Our target is a DUF1801 domain-containing protein from Bacillales.

Here is its sequence: MNQQVTDYIQNITNESQVEVCKRIRQLIHENIPNVEEQVKYKQAFYSILGKQVCVYFPAKDWINVTLFQAANLEAPAGFFEKSDHADRKTIKIRNGKEFDFDVLAGLFKKLGEAQ

And here is the starting binder: SEARGARLFEEVVDQFEGRGLLENLESIPEETVLPMLDIATDGMDSEEIRELEAFARRHIGRLSPNRARLARAFLRFVARRRQ

A model of the two together, with the target as the first chain:
């Protein structure tokens, strides 16, 4: 576990967003073997063999999660935001709203398997 | 439209404001800000980008200093994509 990413998450002002980011971090490491984590571009930044697979960061009232190499990922209707980039999928985890972390875990697993 | 441009700008502001990055935007290297803007505008089609651009150009002189910096960074981002 990279201390730089630990500090990044702990410096998030909103406590509910800290907990969401901790959950995302846990799911990434549980489902993507050999993932590399760092802080890059002011984001929690994840890569496998030098290729980015995921970033997340706190926005004002959501955690923004963007998945890369994601053209073949599928999820229930409404789970992904619209995107003009076929190889990306963006998920907004809004403060105070219920969110299906099992779907997210499955997406991470598929990203790990595609490597 | 003017109203949609304003909403789109606020969505970009919200992504930078959540970490206090808006206050420190001038100290963040361009090679860091441009990837952040790439993610921030990912859900926008070309018409939405043009509306946001028009809003930024029209209102930059009336925005707060931090929002004006973000608007300038966005205009630079758009200019680079057209190259």
């Amino acid at each position: 576990m990279n201390q730089q990413v630990t500090d990044y998450i702990q410096n998030i002002t909103n406590e509910s967003q800290v907990e969401v980011c901790k959950r995302i971090r846990q799911l990434i490491h549980e489902n993507i073997p050999n993932v590399e984590e760092q802080v890059k571009y002011k984001q929690a930044f994840y890569s496998i063999l030098g290729k980015q697979v995921c970033v997340y960061f706190p926005a004002k009232d959501w955690i923004n999660v963007t998945l890369f190499q994601a053209a073949n990922l599928e999820a229930p209707a409404g789970f992904f935001e619209k995107s003009d980039h076929a190889d990306r999928k963006t998920i907004k985890i809004r403060n105070g709203k219920e969110f299906d972390f099992d779907v997210l875990a499955g997406l991470f697993k598929k990203l790990g398997e595609a490597q | 439209s003017e109203a949609r441009g304003a909403r789109l700008f606020e969505e970009v502001v919200d992504q930078f404001e959540g970490r206090g990055l808006l206050e420190n935007l001038e100290s963040i290297p361009e090679e860091t800000v441009l990837p952040m803007l790439d993610i921030a505008t990912d859900g926008m089609d070309s018409e939405e980008i043009r509306e946001l651009e028009a809003f930024a150009r029209r209102h930059i002189g009336r925005l707060s200093p931090n929002r004006a910096r973000l608007a300038r960074a966005f205009l630079r981002f758009v200019a680079r994509r057209r190259q």

All the structures and binding outcomes that follow are computed predictions, and none has been measured.

We begin with Gln15Val/Arg19Leu/Met44Lys. In the binder's first helix, Gln15 rests on target Phe57 and Trp62, and Arg19 on target Pro58, while binder Met44, in a loop, grazes target Asp84. Benchmarked against the starting design, this variant ranks far lower for predicted binding. It has no reliably modelled position on the target. Shortening two packing side chains may be responsible, but we cannot separate the three substitutions.

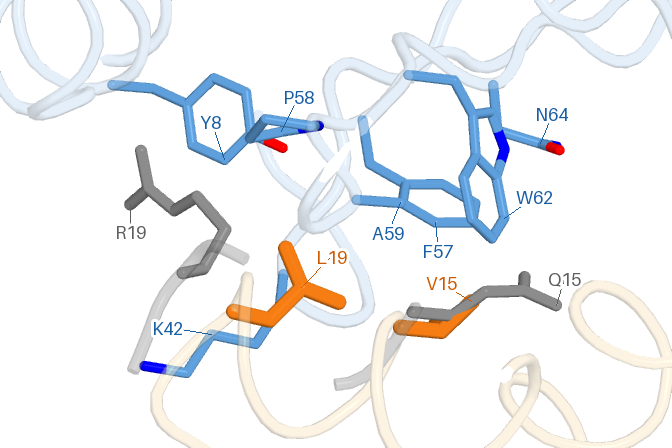
Arg19Leu and Gln15Val near target Phe57, Pro58 and Trp62, with old side chains gray, new ones orange and target residues blue. Only one of the repeated predictions is pictured each time, with dashes for its possible hydrogen bonds; only those that persist from model to model count as bonds in the text.

Back on the starting design, Glu11Gly removes a first-helix side chain that only brushes target Trp62. In our computational screen, it is predicted to strengthen binding, and it becomes the current lead. Gly11 remains marginal, but elsewhere binder Asp42 settles against target Ser83, and the backbone of binder Gly43 hydrogen-bonds to target Lys82. Other contacts disappear, so the gain has no clear explanation.

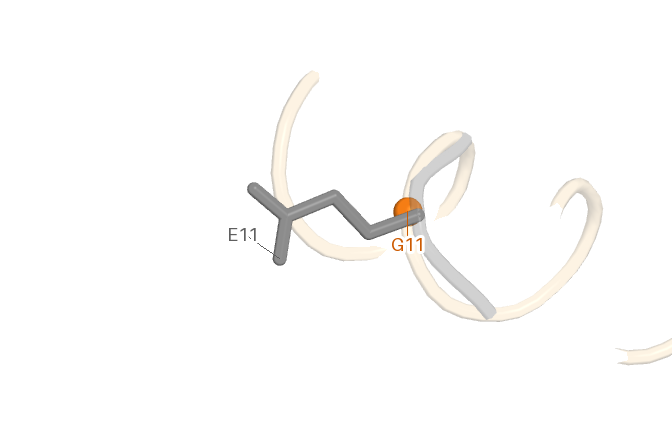
Glu11Gly, with no target residue near enough to draw.

Next comes Asp14Gly. Binder Asp14 lies against target Lys60 and Trp62, and shares a backbone hydrogen bond with that lysine. With this substitution, the binder's modelled hold loosens sharply. Glycine keeps the backbone bond but loses the packing, which suggests that the side chain matters in this background. Glycine's flexibility may also unsettle the helix.

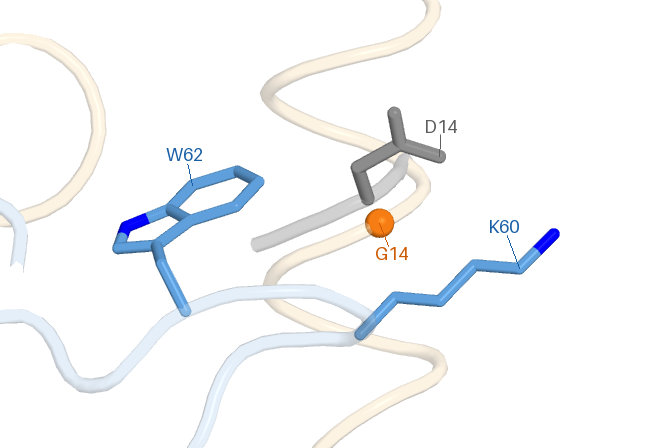
Asp14Gly beside target Lys60 and Trp62.

In the second helix, Asp38Glu lengthens a binder side chain that forms a salt bridge with target Arg88. Against the current lead, the variant ranks much lower for predicted binding. Glu38 hardly meets the arginine, which pairs with binder Asp42 instead. Since the charge is unchanged, the likely lesson is geometric: an extra methylene can misplace a carboxylate.

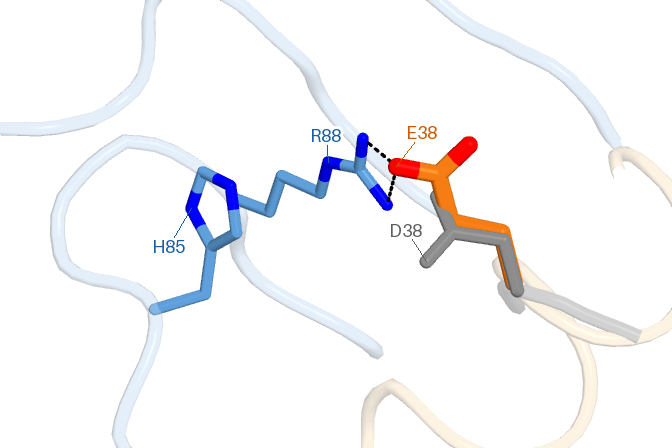
Asp38Glu with target His85 and Arg88.

Now consider Ile39Lys/Asp42Glu, on the same helix. Binder Ile39 sits against target Phe57, and binder Asp42 touches and hydrogen-bonds to target Ser83. The screen predicts that this pair greatly weakens binding, and no dependable docking arrangement emerges. Putting a charge against an aromatic surface is plausibly costly, although the longer acid could contribute too.

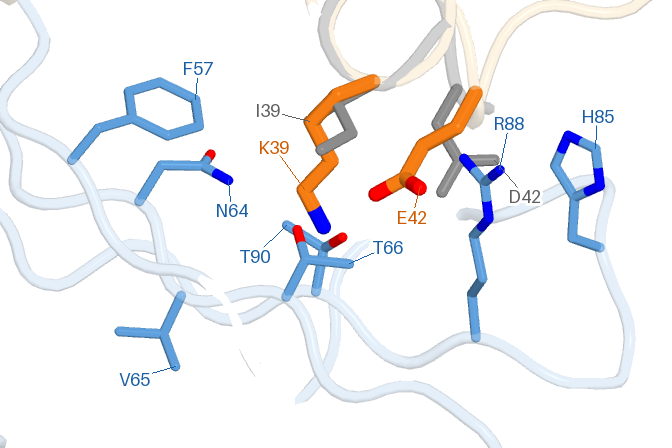
Ile39Lys/Asp42Glu overlaid on the earlier pose, near target Phe57, Thr66, Arg88 and Thr90.

Asp14Val/Arg19Phe/Asp38His spans both helices. Binder Asp14 contacts target Lys60 and Trp62, binder Arg19 covers target Phe57 and Pro58, and binder Asp38 pairs with target Arg88. With these substitutions, the predicted hold becomes far looser. The binder cannot be placed with confidence. That fits the earlier sensitivity of both aspartates, without telling us which change matters most.

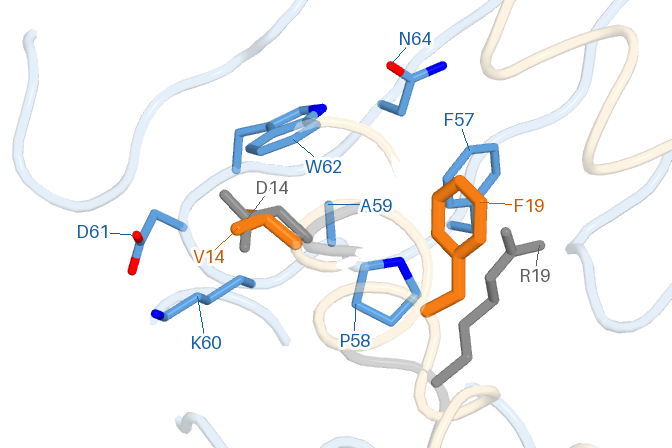
Arg19Phe and Asp14Val overlaid on the earlier pose, near target Phe57, Pro58, Lys60 and Trp62.

Thr32Ile replaces a small polar residue in the second helix that leans on target Tyr41. Compared with the current lead, it ranks far lower for computed binding. Ile32 still meets the tyrosine, and binder Asp42 even gains a salt bridge to target Arg88. The contacts do not explain this loss.

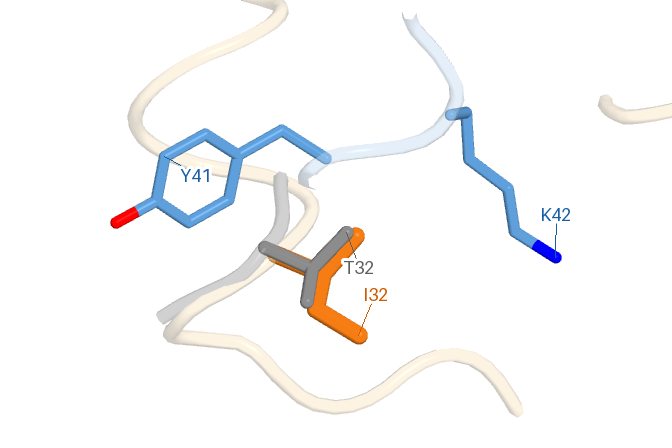
Thr32Ile beside target Tyr41 and Lys42.

Asp42Ala removes the binder carboxylate at target Ser83, where the aspartate both packs and hydrogen-bonds. Our screen predicts weaker binding. Ala42 bonds to that serine through its backbone, but binder Gly43 loses its bond to target Lys82, and binder Arg19 shifts from target Pro58 toward Tyr41 and Gln43. A small polar side chain at position 42 may help seat the neighboring loop.

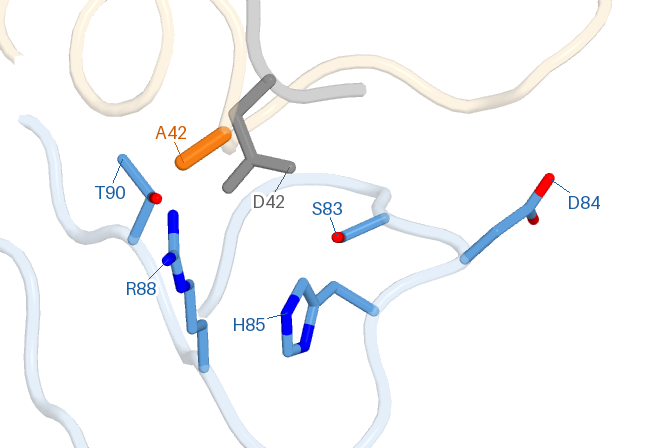
Asp42Ala among target Ser83, Asp84, Arg88 and Thr90.

Gln15Lys changes the binder residue lying across target Phe57 and Trp62. With lysine, the modelled hold tightens, and this substitution joins Gly11 in the current lead. Lys15 touches the same rings, presumably through its hydrocarbon stem. Binder Arg19 gains a hydrogen bond to the backbone of target Lys42, binder Ile39 reaches target Phe68, and binder Asp42 pairs with target Arg88. The benefit may come from this wider adjustment.

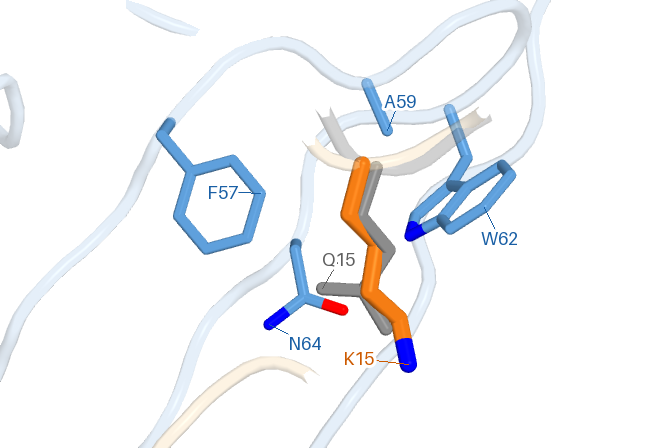
Gln15Lys with target Phe57, Trp62 and Asn64.

In Glu31Phe/Pro35Val/Asp38Ala, all the substitutions fall on the second helix. Binder Glu31 skims target Tyr41, binder Pro35 rests on it, and binder Asp38 bridges to target Arg88. Benchmarked against the current lead, the variant ranks far lower for predicted binding. No trustworthy pose results. Removing the Asp38 carboxylate is a reasonable suspect, though it is not isolated here.

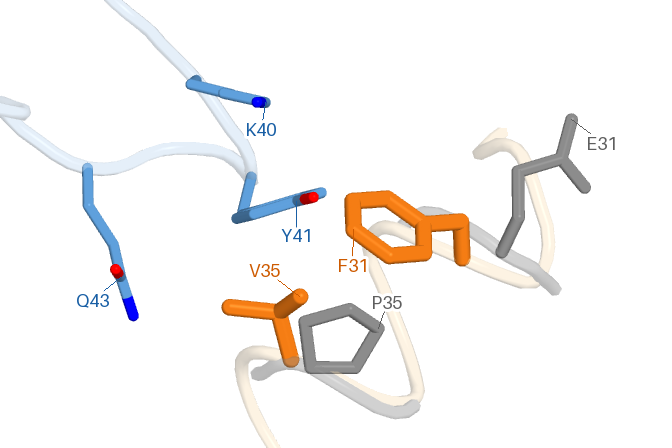
Glu31Phe and Pro35Val overlaid on the earlier pose, near target Lys40, Tyr41 and Gln43.

Pro35Phe puts an aromatic ring where the binder's proline meets target Tyr41. In the screen, it is predicted to weaken binding. Phe35 keeps that contact and binder Glu31 joins it, but binder Met36 leaves the tyrosine and binder Asp42 loses its bridge to target Arg88. The larger ring may disturb its neighbors in this background.

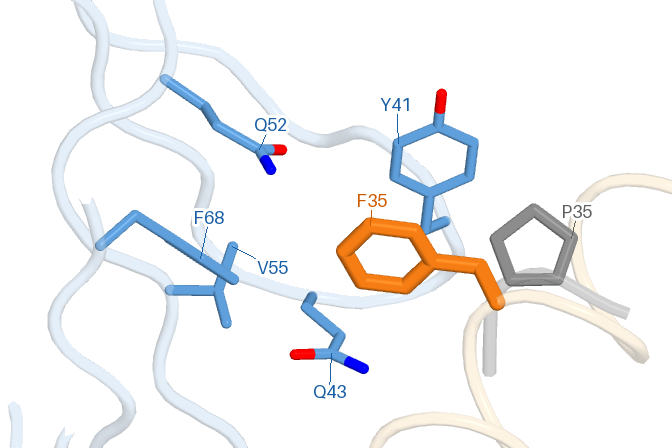
Pro35Phe near target Tyr41, Gln43, Val55 and Phe68.

Asp42Ser/Asp45Ser neutralizes two binder acids: Asp42, paired with target Arg88, and loop residue Asp45, just within reach of target Asp84. With both serines, the computed hold tightens, giving us a new current lead. Ser42 only grazes target Arg88 and Thr90, while Ser45 nestles against target Asp84, whose backbone now bonds to that of binder Gly43. Relieving repulsion near the target's aspartate is a plausible reason, but neither serine is tested alone.

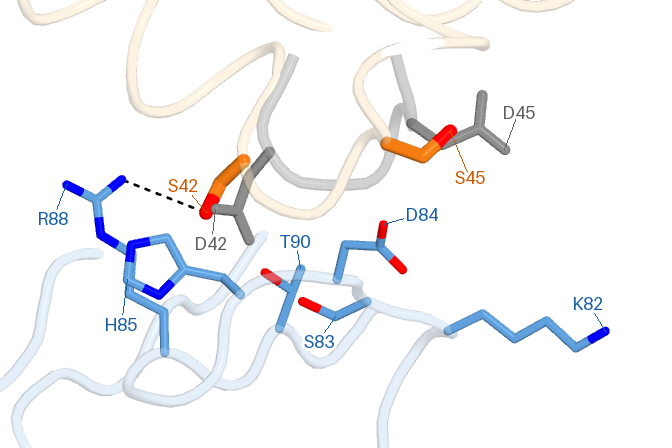
Asp42Ser/Asp45Ser beside target Ser83, Asp84, Arg88 and Thr90.

Next is Arg19Trp/Leu21Lys/Asp38Leu. Binder Arg19 lies on target Phe57 and Pro58 and bonds to the backbone of target Lys42. Binder Leu21, in a loop, touches that same lysine, and binder Asp38 pairs with target Arg88. The variant ranks far below the current lead for predicted binding. The binder adopts a different pose, with none of the new residues in consistent contact. The lost salt bridge, the bulky tryptophan and repulsion between lysines could each contribute.

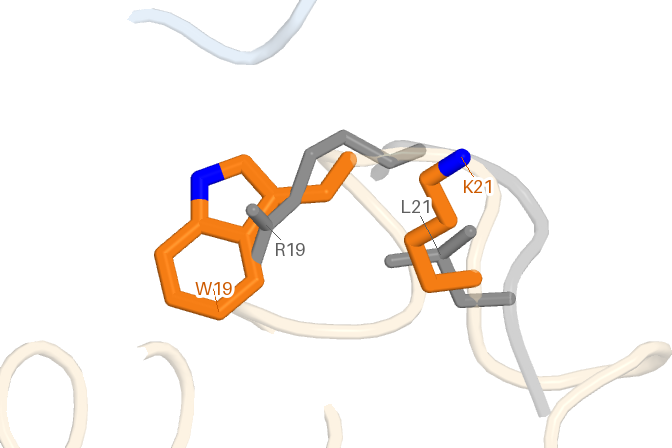
Arg19Trp and Leu21Lys, with the old binder overlaid on the variant's pose and no target residue near enough to draw.

Now take Gly18Asn/Leu21Glu/Gly43Lys. Binder Gly18 skirts target Pro58, Ala59 and Lys60, binder Leu21 meets target Lys42, and binder Gly43 shares a backbone bond with target Asp84. The screen predicts much weaker binding, and the binder's placement is uncertain. Perhaps the loop needs glycine's small size at position 43, though the other substitutions cannot be ruled out.

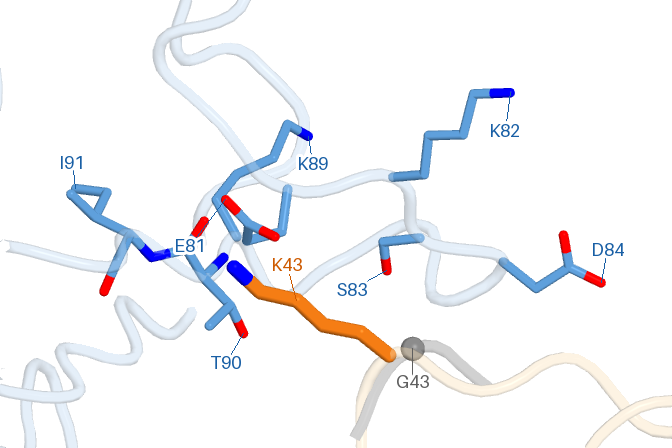
Gly43Lys overlaid on the earlier pose, near target Lys82, Ser83, Asp84 and Thr90.

Gly11Asp/Asp14Gly moves an acid along the first helix. Binder Gly11 scarcely reaches target Trp62, while binder Asp14 contacts both that ring and target Lys60. With this pair, the predicted hold is essentially unchanged, and the current lead stays. Gly14 again keeps only the backbone bond, but Asp11 forms a salt bridge with target Lys92. That bridge may offset the cost seen earlier for Asp14Gly, although the background has also changed.

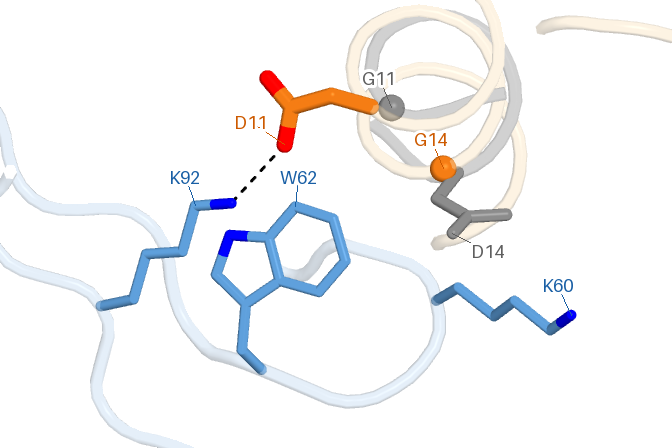
Gly11Asp/Asp14Gly with target Lys60, Trp62 and Lys92.

Arg19Lys/Ser42Asp/Ser45Asp restores two acids and swaps the binder arginine that contacts target Lys42, Phe57 and Pro58. Binder Ser42 sits lightly by target Arg88 and Thr90, and binder Ser45 against target Asp84. Against the current lead, this variant ranks far lower for computed binding. Lys19 turns toward target Tyr8 and Ile12, and Asp42 regains its salt bridge. However, Asp45 now lies close to target Asp84, which loses its backbone bond to binder Gly43. This fits the repulsion idea, though Lys19 may share the blame.

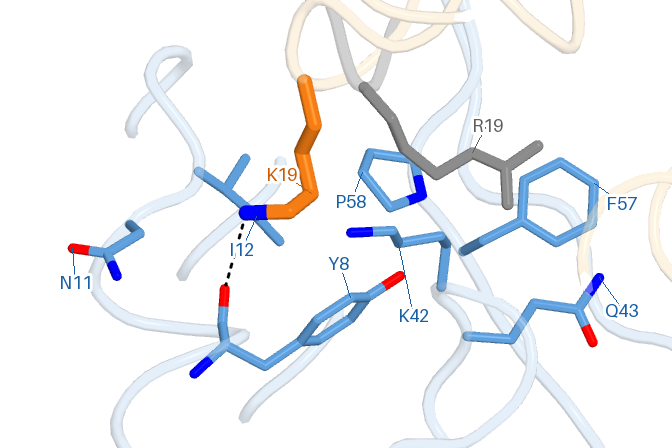
Arg19Lys among target Tyr8, Ile12, Phe57 and Pro58.

We turn to Gly11Asp/Lys15Gly/Pro35Phe. Binder Gly11 brushes target Trp62, binder Lys15 covers target Phe57 and Trp62, and binder Pro35 rests on target Tyr41. Our screen predicts stronger binding, and all three substitutions enter the current lead. Asp11 bridges to target Lys92, Gly15 only skims the aromatic surface, and Phe35 lies against the tyrosine. Remember that Pro35Phe alone was unfavorable. The new bridge or the extra room at position 15 may compensate, but no single substitution can claim the gain.

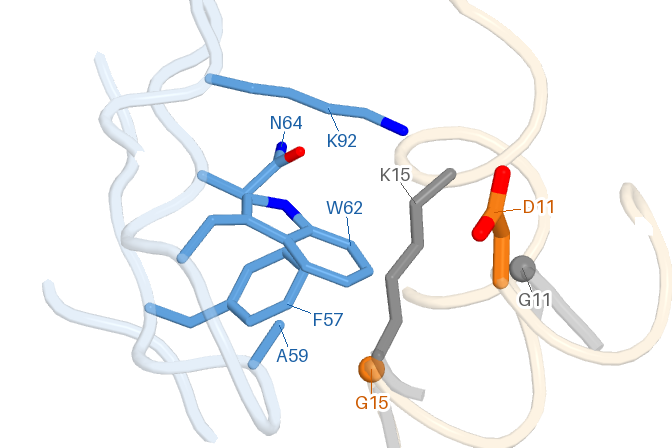
Lys15Gly and Gly11Asp near target Phe57, Trp62 and Lys92.

Arg19Val/Glu31Leu/Glu48Gln involves three helices. Binder Arg19 lies on target Phe57 and Pro58, binder Glu31 touches and hydrogen-bonds to target Tyr41, and binder Glu48 just reaches target Lys82. With these substitutions, the modelled hold stays about the same, and they are not carried forward. Val19 preserves the packing, while Leu31 and Gln48 make only glancing contact. Position 19 may therefore need nonpolar surface more than charge here.

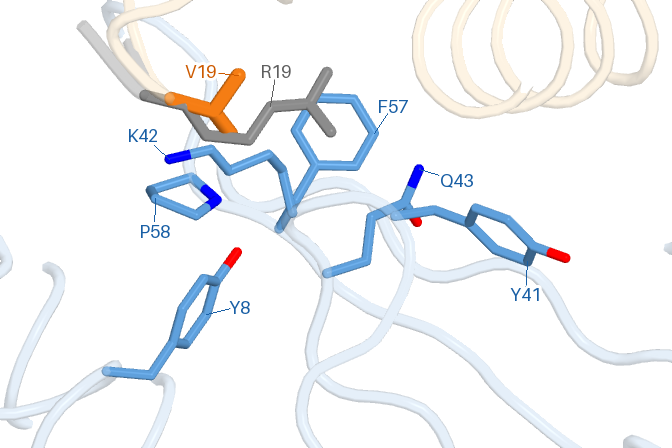
Arg19Val with target Tyr8, Lys42, Phe57 and Pro58.

Then we have Gly18Leu/Leu21Gln/Ser46Asn. Binder Gly18 grazes target Pro58, Ala59 and Lys60, binder Leu21 meets target Lys42, and binder Ser46, in the third helix, hydrogen-bonds to target Asp84. The variant ranks about level with the current lead for predicted binding, so the lead is retained. Leu18 packs more fully, Gln21 still meets the lysine, and Asn46 keeps a backbone bond while trading its side-chain bond for packing. These positions may be tolerant, or their effects may cancel.

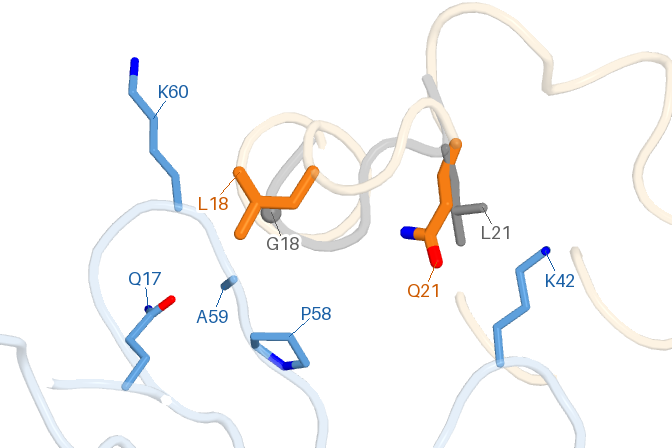
Gly18Leu and Leu21Gln near target Lys42, Pro58, Ala59 and Lys60.

The best design overall thus carries Glu11Asp/Gln15Gly/Pro35Phe/Asp42Ser/Asp45Ser. It ranks far above the start for predicted binding, and its interface is modelled with confidence.

Here is its sequence: SEARGARLFEDVVDGFEGRGLLENLESIPEETVLFMLDIATSGMSSEEIRELEAFARRHIGRLSPNRARLARAFLRFVARRRQ

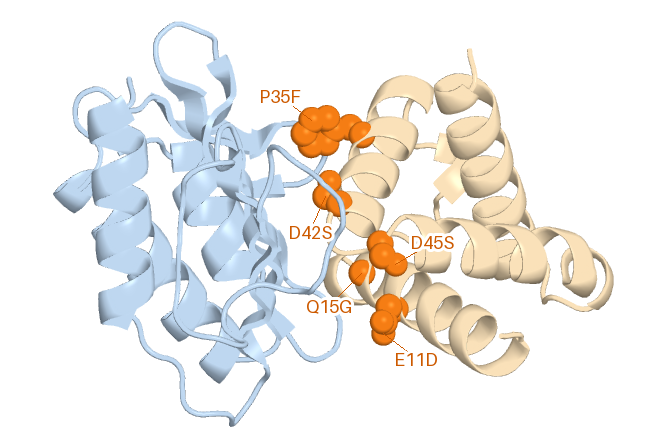
The whole final complex, with the target pale blue, the binder pale orange and side chains that differ from the start as orange spheres.

So what does this target want? On the binder's first helix, the predictions favor an aspartate at 11 facing target Lys92, another at 14 against target Lys60 and Trp62, and a side chain at 19 that can cover target Phe57 and Pro58. Position 15 accepts lysine or, in combination, glycine.

On the second helix, they favor surrounding target Tyr41 with binder Glu31, Thr32 and Phe35, though that phenylalanine is supported only alongside Asp11 and Gly15. They also favor a short acid at 38 for target Arg88, and a hydrophobic residue at 39 for target Val55, Thr66 and Phe68. Around the following loop, the preferred binder residues are small and neutral: Ser42, Gly43 and Ser45, in a stretch whose backbone bonds to target Ser83, Asp84 and Thr90.

The predictions argue most directly against lengthening binder Asp38, putting isoleucine at 32 or alanine at 42, and stripping Asp14 without compensation. On the less certain evidence of combined substitutions, they also discourage lysine at 39 or 43, and an acid at 45 facing the target's own Asp84.